User: The target is a LuxR-type helix-turn-helix protein from Bacteroidota, possibly just one domain of it, and the binder is a 78-residue minibinder.

Target: MYTGRYWVHLNMHHIPFSAPSVIVFNQRELMILNMIAEGLTNKEIGEKVFSSKRTVDSIRISMLRKSKSRNTAALIACSFRLGILT

Starting binder: MPRRIRVRARLDPETGLLILRMEDEEGRENVIIVPYEADLERTLEEVERALRSKIGEEDAREFARELEEALEEAEERQ

Here is the predicted structure of the unmutated complex.
């Protein structure tokens, strides 16, 4: 639903929200995001998704970059607010 | 055989971001976050273009059609 207000341009000191772009989180990313929110470490996540902790860390960094999140805490908070995580 | 993609749409009023939760027949989910601009047609074109290389042109068009229906339904509930 769209309430008649245009979407908010995010005014962060270091993080310009310059142009709208489509962001996609696939099933693997959503699984990892969910496990991060549950407090699992990269090693524990790697064991569950059959990947190295380095691979898990790379995926975490990729999600931070495409969501323009400053850190993992910000990513998780944004994910709950937007309904990506429930 | 054509794949079915179930689409659920949610518009976040604070950011104006459109959050699409899609599930294929295998139960795999994708979340697509689209900045909802005043021009719905451009929004749908951006989504179709982003998905074409991943799920093919026919499926991307079908997804855009289902997305348009979901957005229209969400507007009518308001």
């Amino acid at each position: 639903m769209y309430t008649g207000r245009y979407w908010v341009h995010l005014n962060m000191h270091h993080i310009p929200f310059s142009a709208p772009s489509v962001i996609v989180f696939n099933q693997r990313e959503l699984m990892i995001l969910n496990m991060i929110a549950e407090g699992l470490t990269n090693k524990e996540i790697g064991e569950k998704v059959f990947s190295s902790k380095r691979t898990v860390d790379s995926i975490r960094i990729s999600m931070l970059r495409k969501s323009k999140s400053r850190n993992t805490a910000a990513l998780i908070a944004c994910s709950f607010r937007l309904g990506i995580l429930t | 055989m054509p794949r079915r993609i179930r689409v659920r749409a949610r518009l976040d009023p604070e950011t104006g971001l459109l959050i699409l939760r899609m599930e294929d027949e295998e139960g795999r989910e994708n979340v697509i976050i689209v900045p909802y601009e005043a021009d719905l047609e451009r929004t749908l074109e951006e989504v179709e273009r982003a998905l074409r290389s991943k799920i093919g042109e026919e499926d991307a068009r079908e997804f855009a059609r289902e997305l348009e229906e979901a957005l229209e339904e969400a507007e009518e509930r308001q």

Where do they meet?

Expert: The binder's third strand runs along target Pro20 to Gln27, making backbone hydrogen bonds with target Ile23, Phe25 and Gln27. Its first two strands and the loop between them reach target Arg81 to Ile84. All structures and effects on binding here come from a prediction model, not from laboratory measurement.

User: With the starting binder as the template, what if its Leu11 goes to Tyr, Asp12 to Trp and Ile33 to Trp?

Expert: That mutant is much less likely to bind, by the model, and has no reliable pose. In the template, Asp12 forms a salt bridge with target Arg81, and Ile33 nestles against target Ile23, Phe25 and Ile84. Tryptophan may be too bulky there, though the swaps cannot be judged separately.

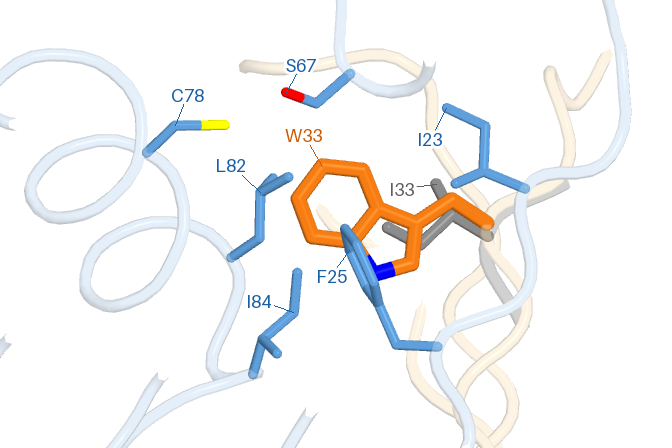
Ile33 to Trp, overlaid on the template pose near target Ile23, Phe25 and Ile84, with the old side chain gray, the new one orange and target residues blue. The close-ups each come from a single predicted structure, whose polar contacts are dashed; the text counts only contacts that most of the models share.

User: What about Leu11 to Ile, Glu29 to Met and Pro35 to Ala?

Expert: Again the model finds binding far less likely, and it cannot place the binder with confidence. Leu11 has no regular target partner, Glu29 hydrogen-bonds with target Gln27, and Pro35 rests against target Pro20 and Ser21. Losing proline's rigid ring could loosen that end of the strand.

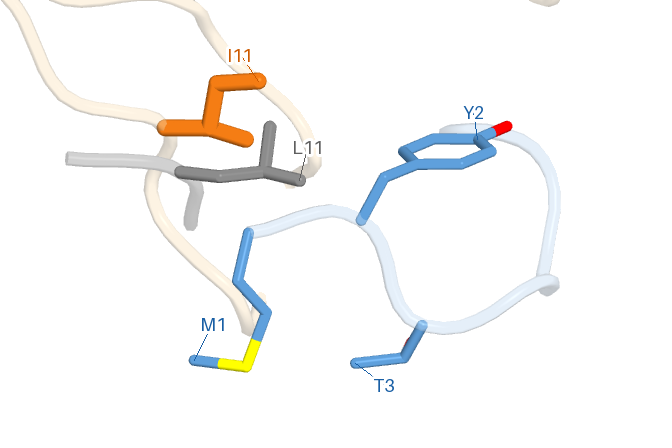
Leu11 to Ile, overlaid on the template pose near target Met1, Tyr2 and Thr3.

User: Leu11 to Thr, Arg28 to Leu and Glu29 to Asn?

Expert: This one is less likely to bind, by the model. Arg28 and Glu29 both meet target Gln27 in the template, but the mutant's pose is too uncertain to show what becomes of those contacts.

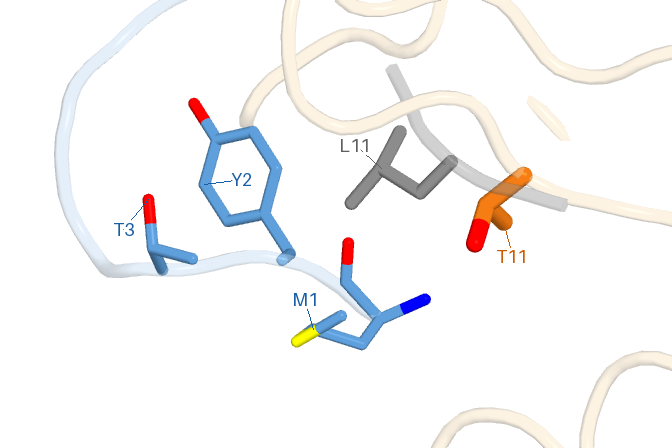
Leu11 to Thr, overlaid on the template pose near target Met1, Tyr2 and Thr3.

User: How do Arg10 to Phe, Pro35 to His and Ala74 to Ile fare?

Expert: Predicted binding becomes far less likely, with no dependable pose. Arg10 hydrogen-bonds to the backbone of target Arg81 and Leu82, which a phenylalanine side chain cannot do. Replacing Pro35 may also cost something, while Ala74 has no lasting target contact to lose.

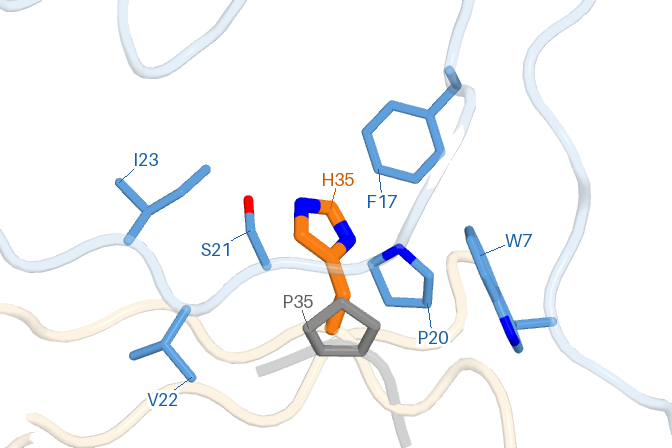
Pro35 to His, overlaid on the template pose near target Pro20, Ser21 and Val22.

User: And Arg28 to Glu alone?

Expert: The model makes it more likely to bind, so it becomes the template. Both side chains lie against target Gln27, and the pose moves. The charge reversal may suit the surroundings, but the contacts do not explain the gain.

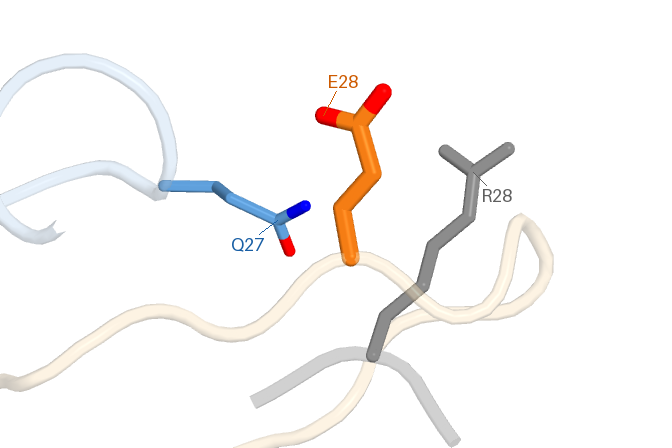
Arg28 to Glu beside target Gln27, with the old binder overlaid on the new pose.

User: What happens with Thr15 to Ser, Ile19 to Val and Ala60 to Thr?

Expert: The mutant is less likely to bind, by the model, so the template stays. Position 15 still grazes target Arg81 and Leu82, position 19 still meets that leucine, and position 60 stays clear. Binder Arg10 even gains a hydrogen bond to the backbone of target Arg81. The smaller valine might cover the leucine less well, but no contact clearly accounts for the drop.

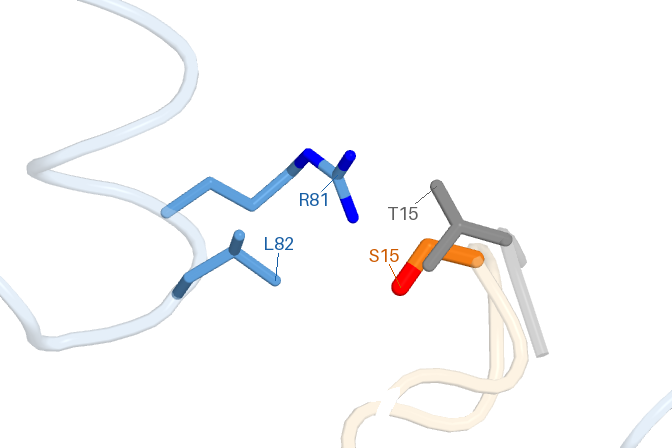
Thr15 to Ser near target Arg81 and Leu82.

User: Ala9 to Leu, Glu14 to Gln and Ala38 to Leu?

Expert: Binding is much less likely in the prediction, and no trustworthy pose emerges. Glutamine lacks the charge for Glu14's salt bridge with target Arg81. Ala9 and Ala38 only brush target Trp7 and Phe17, respectively, and leucines could crowd those spots.

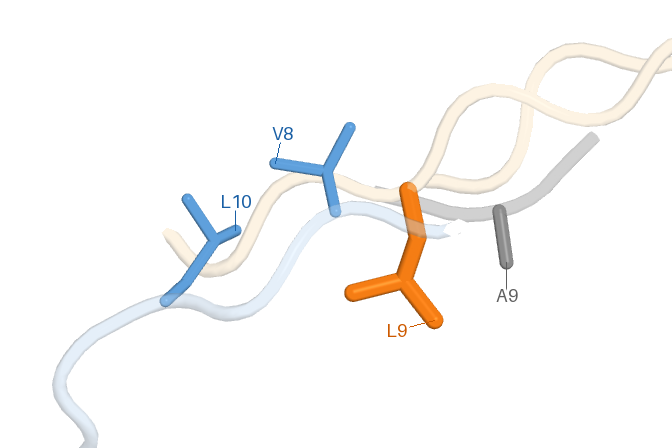
Ala9 to Leu near target Val8 and Leu10.

User: What about Asp12 to Glu, Glu14 to Arg and Glu46 to Leu?

Expert: By the model, this mutant is more likely to bind, and it is the new template. Both salt bridges to target Arg81 disappear, and Arg14 brings a like charge close to it, so those bridges appear dispensable. In the shifted pose, Glu12 keeps the contact with target Leu82, and binder Glu29 gains one with target Leu30. Leu46 settles against target Val22, which the glutamate only skimmed. That hydrophobic pairing may outweigh the lost bridges.

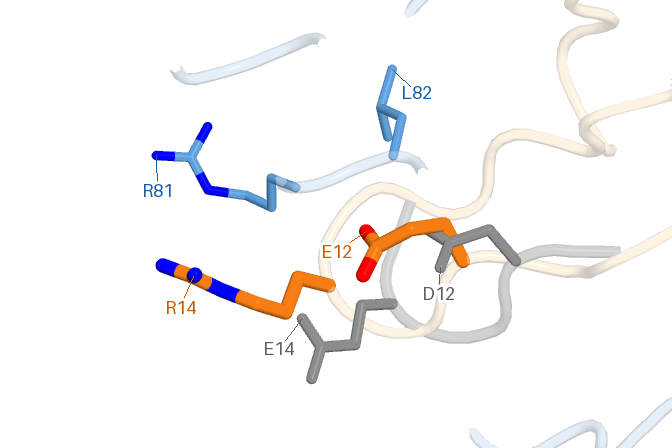
Asp12 to Glu and Glu14 to Arg near target Arg81 and Leu82.

User: And just Ala70 to Phe?

Expert: The model rates it far less likely to bind. Ala70, in the second helix, has no steady partner, and the ring only grazes target Trp7. Meanwhile binder Glu29 loses target Leu30, and binder Pro35 loses target Val22. The added bulk seems to disturb the fit from a distance.

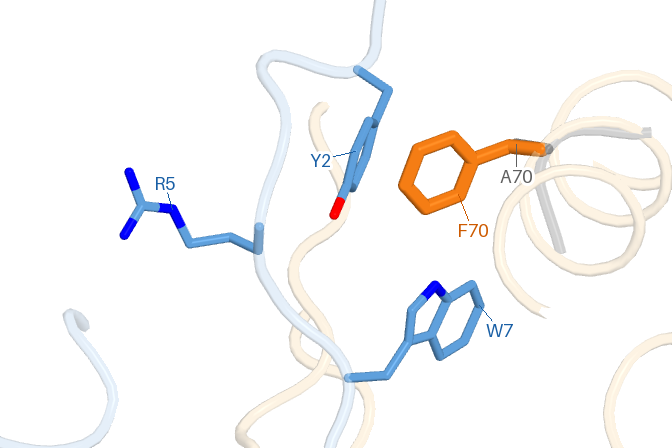
Ala70 to Phe near target Tyr2, Arg5 and Trp7, with the old binder overlaid on the new pose.

User: Arg4 to Asn, Asn30 to Trp and Ile32 to Leu?

Expert: These leave it much less likely to bind, by the model. Position 4 stays off the target. Trp30 leans on target Asn26, which Asn30 only brushed, and position 32 trades target Val24 for Val22. The pose moves, and binder Glu29 and Pro35 lose target Leu30 and Val22. Isoleucine's branched side chain favors strands, so its loss may contribute.

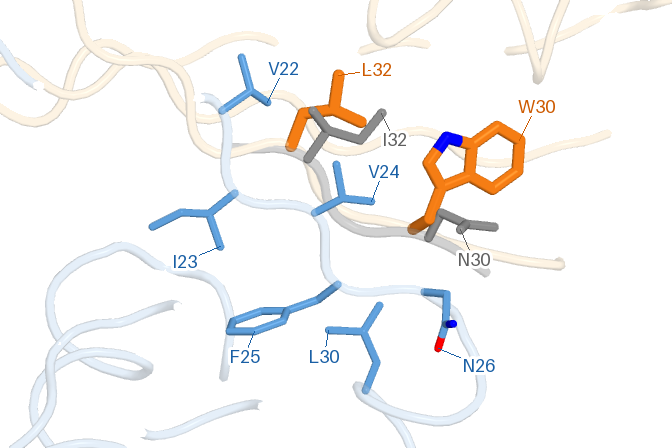
Asn30 to Trp and Ile32 to Leu along target Val22 to Asn26.

User: How about Arg6 to Lys, Lys54 to Asn and Gln78 to Glu?

Expert: The predicted chance of binding falls steeply, and the pose is unresolved. Of these residues, only Lys54 reaches the target in the template, glancing off its Val24, so the contacts offer little explanation.

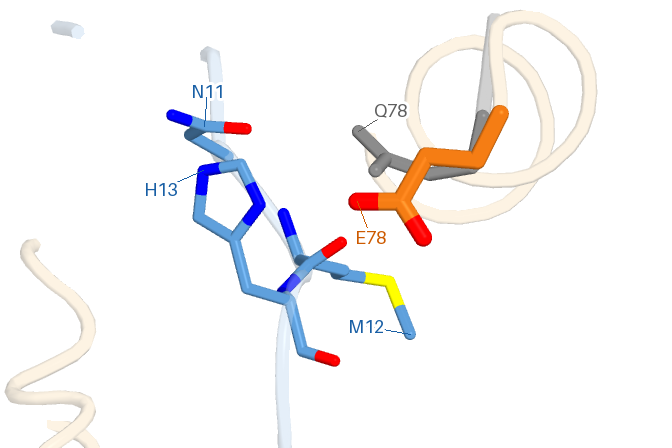
Gln78 to Glu, overlaid on the template pose near target Asn11, Met12 and His13.

User: Ala9 to Gly, Leu11 to Phe and Pro35 to Lys?

Expert: The model finds this far less likely to bind and settles on no clear pose. Pro35 sits against target Ala19, Ser21 and Val22, a mostly nonpolar patch that may not suit lysine. Ala9 just skims target Met1 and Tyr2, but a flexible glycine could weaken the binder's first strand.

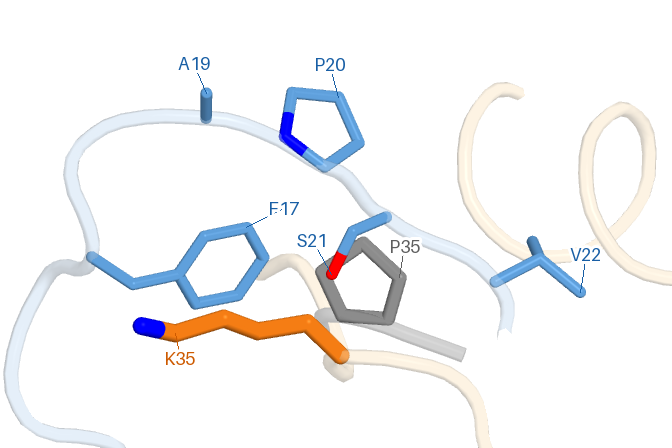
Pro35 to Lys near target Ala19, Ser21 and Val22.

User: What do Leu11 to Val, Glu66 to Met and Leu67 to Ile do?

Expert: They make binding less likely, by the model, despite added contacts. The pose shifts, Met66 reaches target Tyr6 and Val8, and binder Asn30 meets target Asn26. Positions 11 and 67 stay without steady partners, so the cost might lie within the binder's own fold.

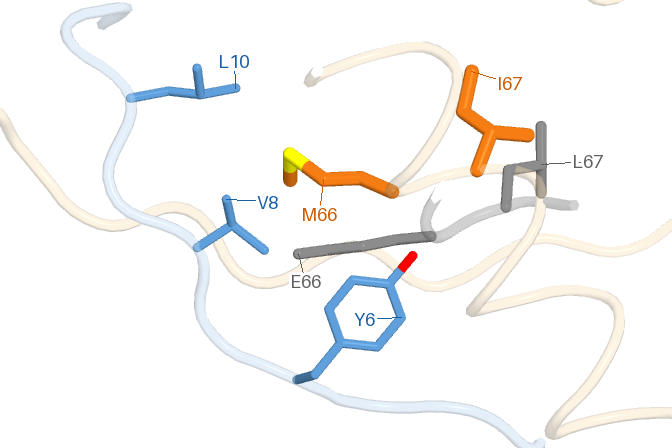
Glu66 to Met and Leu67 to Ile near target Tyr6, Val8 and Leu10, with the old binder overlaid on the new pose.

User: Ala9 to Val, Glu12 to Lys and Ile33 to Thr?

Expert: Much less likely to bind, says the model, which gives no firm pose. Threonine is smaller and more polar than Ile33, probably a poor match for target Ile23, Phe25 and Ile84. Lys12 would also add positive charge near target Arg81.

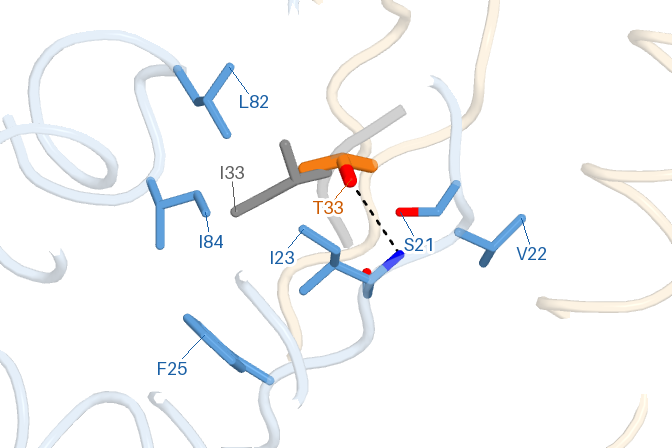
Ile33 to Thr near target Ile23, Phe25 and Ile84.

User: And Glu12 to Phe, Glu37 to Asp and Leu71 to Gln?

Expert: This mutant is more likely to bind, by the model, and takes over as the template. Phe12 keeps target Leu82 and adds target Asn11 and Ile15, plausibly bridging the two hydrophobic side chains. As the pose changes, binder Ala9 and Leu11 form backbone hydrogen bonds with target His9, and Leu11 meets target Leu10. Binder Ile19 and Glu29 let go of target Leu82 and Leu30. Positions 37 and 71 have no steady target contact, though they could act indirectly.

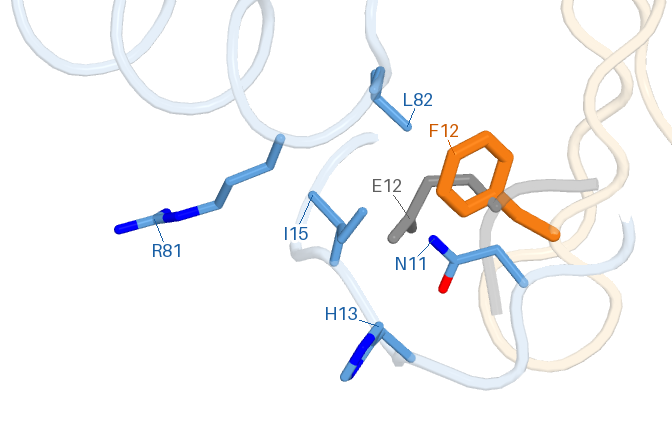
Glu12 to Phe near target Asn11, Ile15 and Leu82, with the old binder overlaid on the new pose.

User: Leu17 to Val, Glu29 to Gln and Ile55 to Tyr?

Expert: Binding is more likely in the model, and these swaps are kept. Val17 holds target Phe17 but gives up target Ala19 and Leu82, while Gln29 preserves the hydrogen bonds with target Gln27. Position 55 moves from target Tyr2 to Tyr6, perhaps a good aromatic pairing. Binder Val7, Arg10 and Thr15 gain target Tyr6, Gly83 and Phe17, respectively. Binder Thr15 loses its hydrogen bond to target His13, and binder Asp59 leaves target Tyr2.

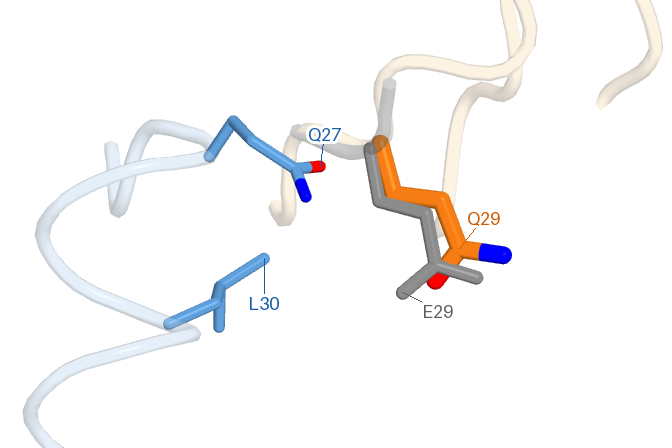
Glu29 to Gln near target Gln27 and Leu30.

User: Which design is best overall?

Expert: That last mutant, which the model finds far more likely to bind than the start, with a confident interface.

Final binder: MPRRIRVRARLFPRTGVLILRMEDEEGEQNVIIVPYDADLERTLELVERALRSKYGEEDAREFARELEEAQEEAEERQ

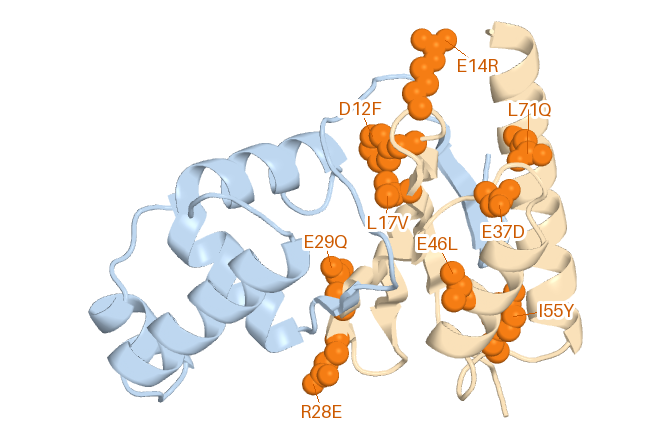
The final complex, with the target pale blue, the binder pale orange and side chains that differ from the start as orange spheres.

User: So what does this target want from a binder?

Expert: The predictions favor backbone pairing along two stretches. Binder Gln29, Val31 and Ile33 pair with target Gln27, Phe25 and Ile23, while binder Val7, Ala9 and Leu11 pair with target Arg5 to Asn11.

Around those strands, they favor well-fitted hydrophobic side chains: binder Val31 and Ile33 against target Ile84, Phe12 between target Ile15 and Leu82, Pro35 and Leu46 at target Val22, and Tyr55 and Phe63 at target Tyr6. Polar support comes from binder Arg21 bonding to the backbone of target Ile84, and binder Asp59 forming a salt bridge with target Arg5. Salt bridges to target Arg81 look optional.

On the binder, the predictions favor Glu over Arg at position 28 and argue against Phe at 70, the only swaps tested alone. Every mutant replacing binder Ala9, Leu11, Ile33 or Pro35 is predicted less likely to bind, so those are best kept, though each changed only alongside other swaps.